User: The target is the endonuclease domain of the porcine circovirus 1 replication-associated protein.

Target sequence: PQPHKRWVFTLNNPSEEEKNKIRELPISLFDYFVCGEEGLEEGRTPHLQGFANFAKKQTFNKVKWYFGARCHIEKAKGTDQQNKEYCSKEGHILIECGAP

Starting antibody Fv, numbered sequentially along each chain: VH: EVQLVQSGAEVKKPGSSVKVSCKASGYTSDDSAYSWVRQAPGQGLEWMGEIYVVDDETYYAQKFQGRVTITADESTSTAYMELSSLRSEDTAVYYCARQDFGKYPGEYWGQGTLVTVSS VL: NFMLTQPHSVSESPGKTVTISCTRSSGSIRDYFIQWYQQRPGSAPTTVIYRISTRPSGVPDRFSGSIDSSSNSASLTISGLKTEDEADYYCQSEDYSLDSSVFGGGTKLTVL

Co-folded model of the target and the binder:
Amino acid sequence: PQPHKRWVFTLNNPSEEEKNKIRELPISLFDYFVCGEEGLEEGRTPHLQGFANFAKKQTFNKVKWYFGARCHIEKAKGTDQQNKEYCSKEGHILIECGAP
Amino acid sequence: EVQLVQSGAEVKKPGSSVKVSCKASGYTSDDSAYSWVRQAPGQGLEWMGEIYVVDDETYYAQKFQGRVTITADESTSTAYMELSSLRSEDTAVYYCARQDFGKYPGEYWGQGTLVTVSS
Amino acid sequence: NFMLTQPHSVSESPGKTVTISCTRSSGSIRDYFIQWYQQRPGSAPTTVIYRISTRPSGVPDRFSGSIDSSSNSASLTISGLKTEDEADYYCQSEDYSLDSSVFGGGTKLTVL
């Protein structure tokens, strides 16, 4: 498993506990981190949409360990700014730290 | 379930070196980290350093920089900690701990290895 | 460089609740993970709390962890205290800028 610096994740139907674990992640782990809440309208599936530019490269398994085993994760594409815009598009930010 | 078994107790002279081994058995993964922690008699825990197995990246407490070397051998699922230029203050129980990040994440501790440094 | 300060000892009766504090000397307690370890006499440490408040499998839910940013401290709380909880307890945290870790001085819990 090759470590990578920049990752995206989604988490469907997050519990309050799962959201709190993400909110509790140490700021110093990231050069930039943003996680938005999406799908909050009636009739849609709530989910988290996140992007992390870690301070250090992380393995796939370690990223899952940080964000939660139920998360779907992929290596990020696009710039930090493009991912910020994507994760912020519905206007509900769970947490954001660092600078793109 | 992972079990960690460390090498046996050692008695050493000041100025010499010691190398303690820590063998993992059961499920093992190269997505793991070994840490070494020591405890002098009657004292608390002291972190010495760690190694990430996937890329052999190591980190050491500043106090031990230059005297400690931590390595891992994936083929035998064994980590090693070598401490050089021993002095009486290095008398302690040395523990290894392993954090797995793979399919069955968890943290496991070895039984400890007593190293006695005396003239 | 930072220190984690714990009380030397605490005691409480079976069935009661005890809280063990862990105060960080520099840097914010919120910016790093906090772990808690239990060590019974003659035994290796075991993890009772990691990532501030998460219990490993097999650790009873009467063990809980929390932080308080205003006092820059973490706490381990053990409710429904049992005699087998008598042990030394250590907090641990990191300094990511130095890629290093620090343990607190340890707290002896006596259950009377």

Advisor: All structures and binding effects here are computed estimates that would need confirming by experiment.

User: Do heavy-chain P105I with light-chain Y32M and F33R make this a weaker binder?

Advisor: Yes, far weaker by prediction. Originally, light-chain F33 rests against target L25, P26 and Y66, while the other two residues only graze the target. Putting a charge on that hydrophobic patch may be the problem, but the mutant has no reliable pose and no mutation is isolated. The starting design stays.

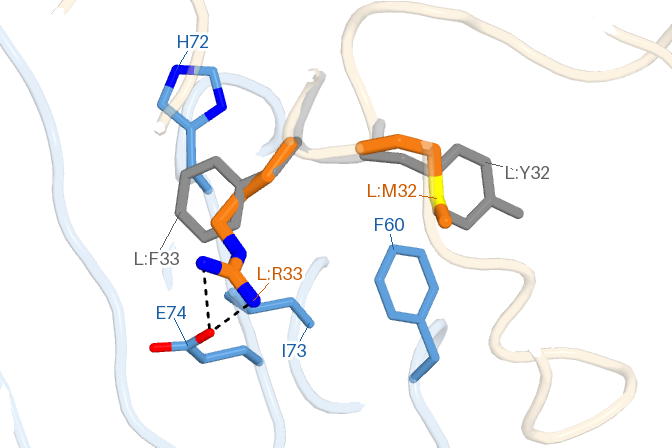
Light-chain F33R and Y32M appear near target F60, H72, I73 and E74, with the old binder overlaid on the new pose, old side chains gray, new ones orange and target residues blue. Only one of the repeated predictions is pictured each time, with dashes for its possible hydrogen bonds; the text follows the consensus of the predictions, so the two can differ.

User: Suppose heavy-chain F101Q and light-chain R30Q and F33M were present. Would it bind more poorly?

Advisor: Yes, much more poorly in the model, so they are dropped. Beforehand, heavy-chain F101 lies against target N61, K62 and W65, and light-chain R30 hydrogen-bonds to the backbone of target R23, E24 and L25. Replacing both along with the light-chain F33 ring plausibly removes too much support, though no dependable pose emerges to confirm it.

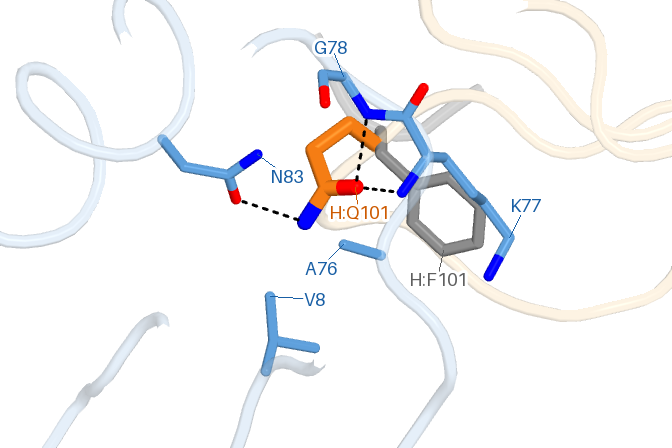
Heavy-chain F101Q is shown near target V8, A76, K77, G78 and N83, with the old binder superimposed on the new pose.

User: Is the binder worse after light-chain T54D than the best design so far?

Advisor: No, it is predicted to bind better. A hydrogen bond to target K21 becomes a salt bridge. Pairing a carboxylate with that lysine apparently outweighs light-chain R51 losing contact with target Y66. This mutation carries forward.

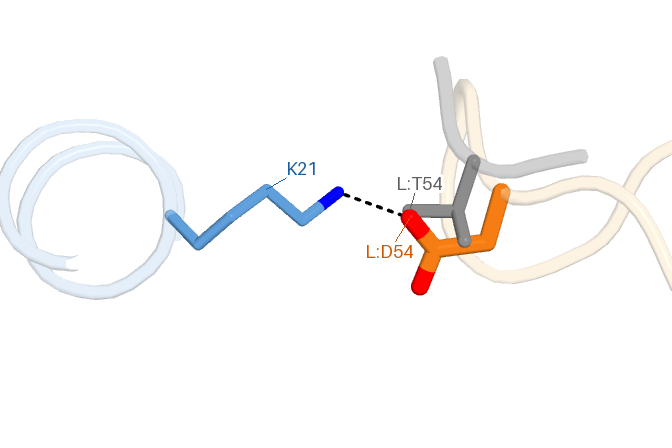
Light-chain T54D is shown beside target K21.

User: Are heavy-chain D31S and D55A with light-chain I52Y favourable or unfavourable?

Advisor: Strongly unfavourable, as computed, and none is kept. Heavy-chain D31 hydrogen-bonds to target T59 and N61, whereas serine retains only the T59 bond. Heavy-chain A55 settles against target P3, light-chain Y52 reaches target P26, and heavy-chain D30 picks up a bond to target N61. Given these gains, the contacts don't readily explain so large a drop.

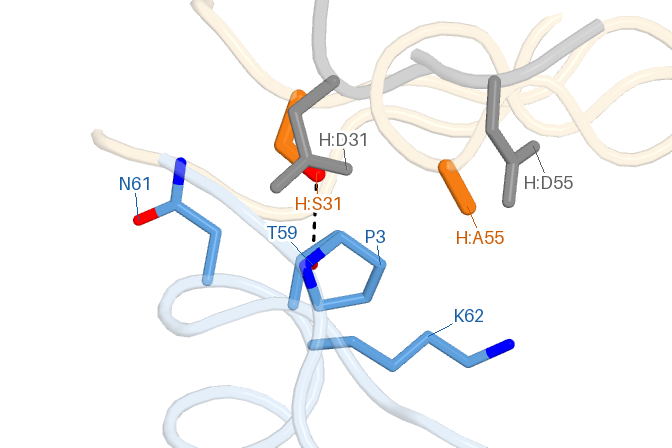
Heavy-chain D31S and D55A are shown with target P3, T59, N61 and K62.

User: Does binding get worse or better with heavy-chain D31L alone?

Advisor: Much worse, the prediction says. Leucine cannot form the aspartate's hydrogen bonds to target T59 and N61. It finds no lasting contact, and the binder adopts a different pose. This suggests that the CDR-H1 aspartate helps position the antibody, and it stays.

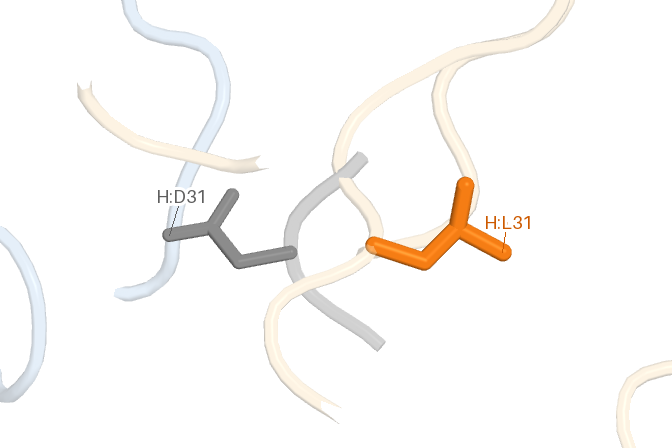
Heavy-chain D31L is shown with the old binder overlaid on the new pose and no target residue near enough to draw.

User: How does binding shift, if at all, with heavy-chain F101Y and light-chain Y32S and I52T?

Advisor: Predicted binding shifts upward, and all three carry forward. Heavy-chain Y101 meets target N61, K62 and W65 just as phenylalanine does. Light-chain S32 still brushes target P26 but no longer S28, and light-chain T52 gives up a faint contact with target E24. Smaller side chains may suit these margins, but the contacts show no clear cause.

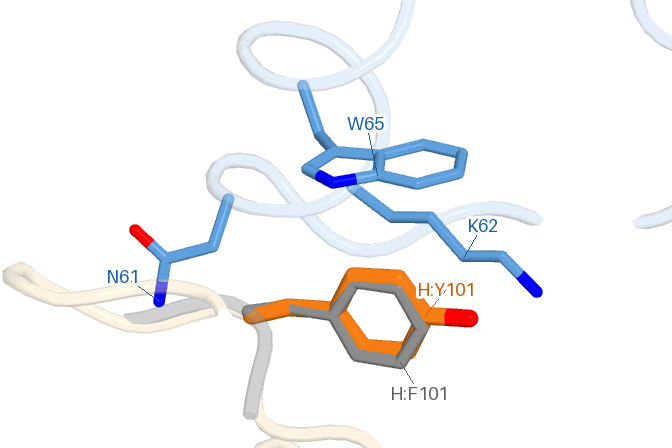
Heavy-chain F101Y is shown with target N61, K62 and W65.

User: Do heavy-chain V54G and Y101F with light-chain Y96F weaken binding?

Advisor: Yes, modelled binding is weaker, so the best design so far stands. Heavy-chain G54 loses the valine's glancing contacts with target P1, P3 and T59, heavy-chain F101 loses target N61, and light-chain F96 keeps target S28 but loses L29. The hydrogen bond from heavy-chain Y52 to target K62 also goes. New contacts elsewhere apparently fail to compensate.

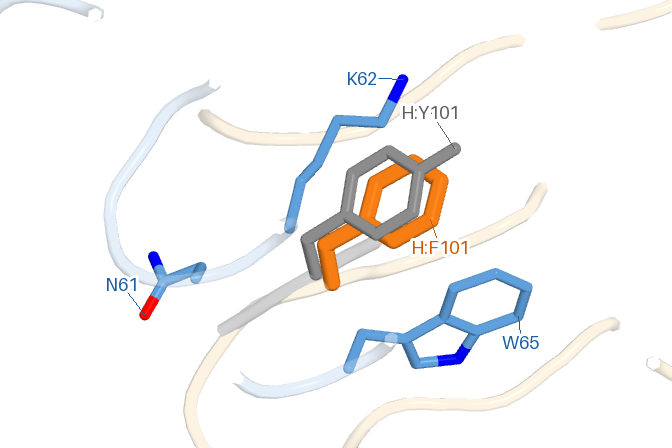
Heavy-chain Y101F is shown beside target N61, K62 and W65.

User: Suppose the step is heavy-chain Y52D and Y101F with light-chain S32G. Is the binder poorer?

Advisor: No, it is expected to be better, and becomes the best design so far. Heavy-chain D52, in CDR-H2, replaces a hydrogen bond to target K62 with a salt bridge. Heavy-chain F101 keeps the ring's contacts, and light-chain G32 still skims target P26. Nearby, light-chain R30 gains a backbone hydrogen bond with target I27, and light-chain F33 reaches target W65. The charge pair plausibly contributes, but is not tested alone.

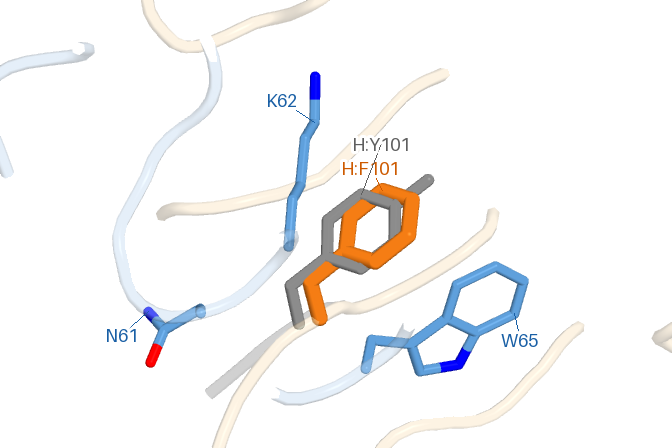
Heavy-chain Y101F is drawn with target N61, K62 and W65.

User: Is the binder worse after heavy-chain Q99M?

Advisor: No, its predicted binding is about the same. Glutamine and methionine both lean on target W65, suggesting that this CDR-H3 contact needs reach more than an amide. Glutamine stays.

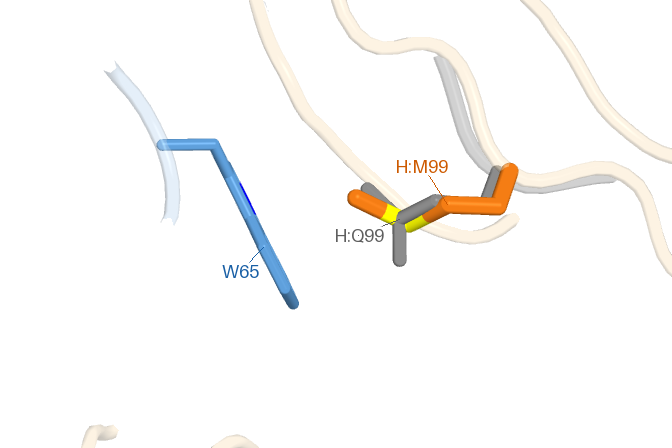
Heavy-chain Q99M is shown next to target W65.

User: Are heavy-chain T28I and F101Y with light-chain P56Q favourable or unfavourable?

Advisor: Neither; they look neutral in the model and are not kept. Heavy-chain position 28 and light-chain position 56 make no stable contact before or after, and either ring at heavy-chain 101 covers target N61, K62 and W65. Losses elsewhere, including the bond from light-chain S53 to target K21, bring no evident net cost.

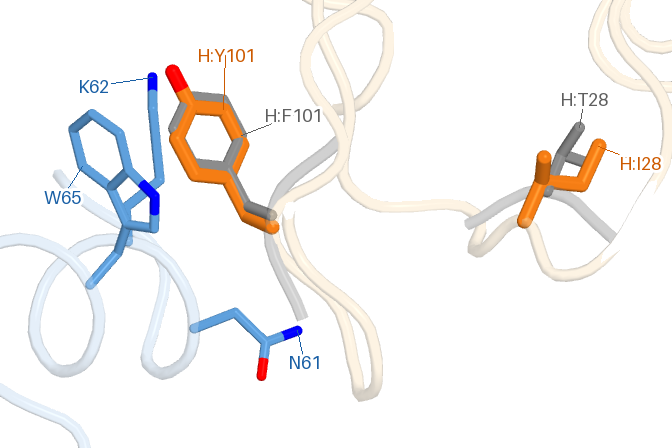
Heavy-chain F101Y and T28I are shown with target N61, K62 and W65.

User: Does binding get worse or better with heavy-chain D52Y and light-chain G32Y and Y96F?

Advisor: Far worse, by prediction, so none is adopted. The salt bridge to target K62 reverts to a hydrogen bond, and light-chain F96 loses target P26 and L29. Light-chain Y32 now presses on target S28, while light-chain R30 loses its bonds to the backbone of target R23 and L25. The missing charge, a disturbed CDR-L1 and reduced packing could all contribute.

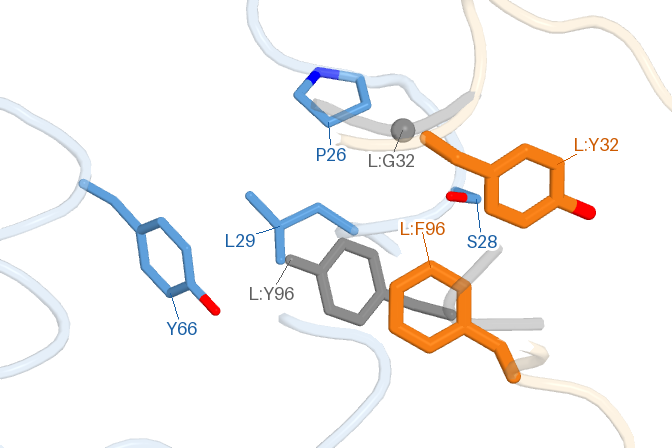
Light-chain Y96F and G32Y are shown with target P26, S28, L29 and Y66.

User: How does binding shift, if at all, with heavy-chain P105V and light-chain R51Y and T52H?

Advisor: Computed binding shifts sharply downward, and the step is discarded. Light-chain Y51 still touches target W65 but lacks the arginine's hydrogen bond to its backbone, and heavy-chain V105 only grazes the tryptophan that proline sits against. Heavy-chain D31 and F101 also lose packing with target N61. A new bond from light-chain H52 to the target E24 backbone seems insufficient to offset this loosening.

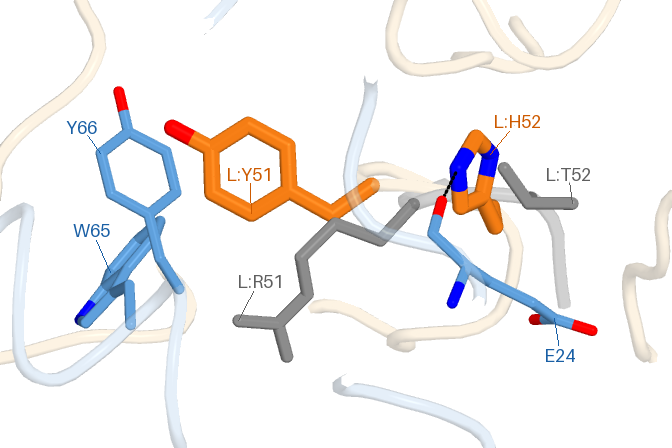
Light-chain R51Y and T52H are shown with target E24, W65 and Y66.

User: Do light-chain G32S, P56N and E94W make it a weaker binder?

Advisor: Not weaker, just about equivalent in the prediction. Light-chain S32 brushes target P26 as glycine does, and the other two positions make no persistent contact either way, which may explain the tolerance. The best design so far is unchanged.

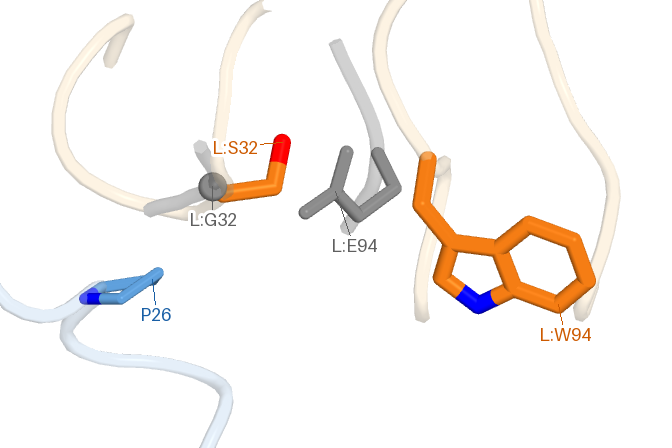
Light-chain G32S and E94W are shown with target P26.

User: Suppose light-chain G32D, R51T and D95R were present. Would it bind more poorly?

Advisor: Yes, poorer binding is expected, so they are dropped. Light-chain D32 gains a hydrogen bond to target S28, while light-chain R95 loses a faint contact there. Light-chain T51 stays against target W65 without bonding to its backbone, and heavy-chain packing with target N61 again slips. Both replacements of light-chain R51 thus accompany declines, suggesting that its bond matters, though neither is isolated.

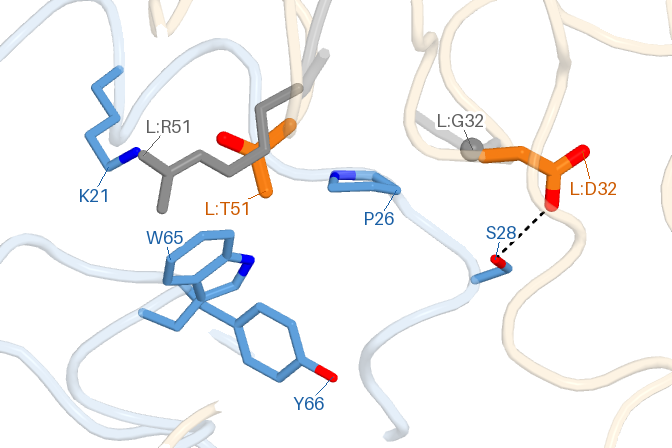
Light-chain R51T and G32D are shown with target K21, P26, S28, W65 and Y66.

User: Which design is best overall?

Advisor: The one carrying heavy-chain Y52D and light-chain Y32G, I52T and T54D, with heavy-chain F101 restored. It is predicted to bind far better than the start, with a confidently modelled interface.

Its sequence: VH: EVQLVQSGAEVKKPGSSVKVSCKASGYTSDDSAYSWVRQAPGQGLEWMGEIDVVDDETYYAQKFQGRVTITADESTSTAYMELSSLRSEDTAVYYCARQDFGKYPGEYWGQGTLVTVSS VL: NFMLTQPHSVSESPGKTVTISCTRSSGSIRDGFIQWYQQRPGSAPTTVIYRTSDRPSGVPDRFSGSIDSSSNSASLTISGLKTEDEADYYCQSEDYSLDSSVFGGGTKLTVL

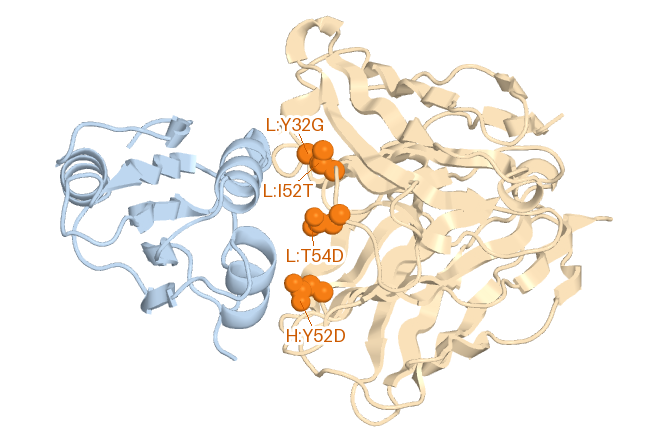
The whole final complex shows the target in pale blue, the binder in pale orange and side chains that differ from the start as orange spheres.

User: What does this target want from a binder?

Advisor: The predictions favour acidic side chains facing its lysines: light-chain D54 at target K21, heavy-chain D52 at target K62 and the unvaried light-chain D99 at target K56. Only the first is tested alone. They also favour heavy-chain D31 hydrogen-bonding to target T59 and N61.

Rings supply much of the packing: phenylalanine or tyrosine at heavy-chain 101 against target W65, light-chain F33 over target L25, P26 and Y66, and light-chain Y96 along target P26, S28 and L29. Light-chain R30 and R51 bond to the target backbone, and glycine or serine appears to suit light-chain 32.

The predictions argue most directly against leucine at heavy-chain 31. Combined mutations also caution against removing those arginines, losing the rings at heavy-chain 101 or light-chain 33, replacing heavy-chain P105, or introducing light-chain Y96F.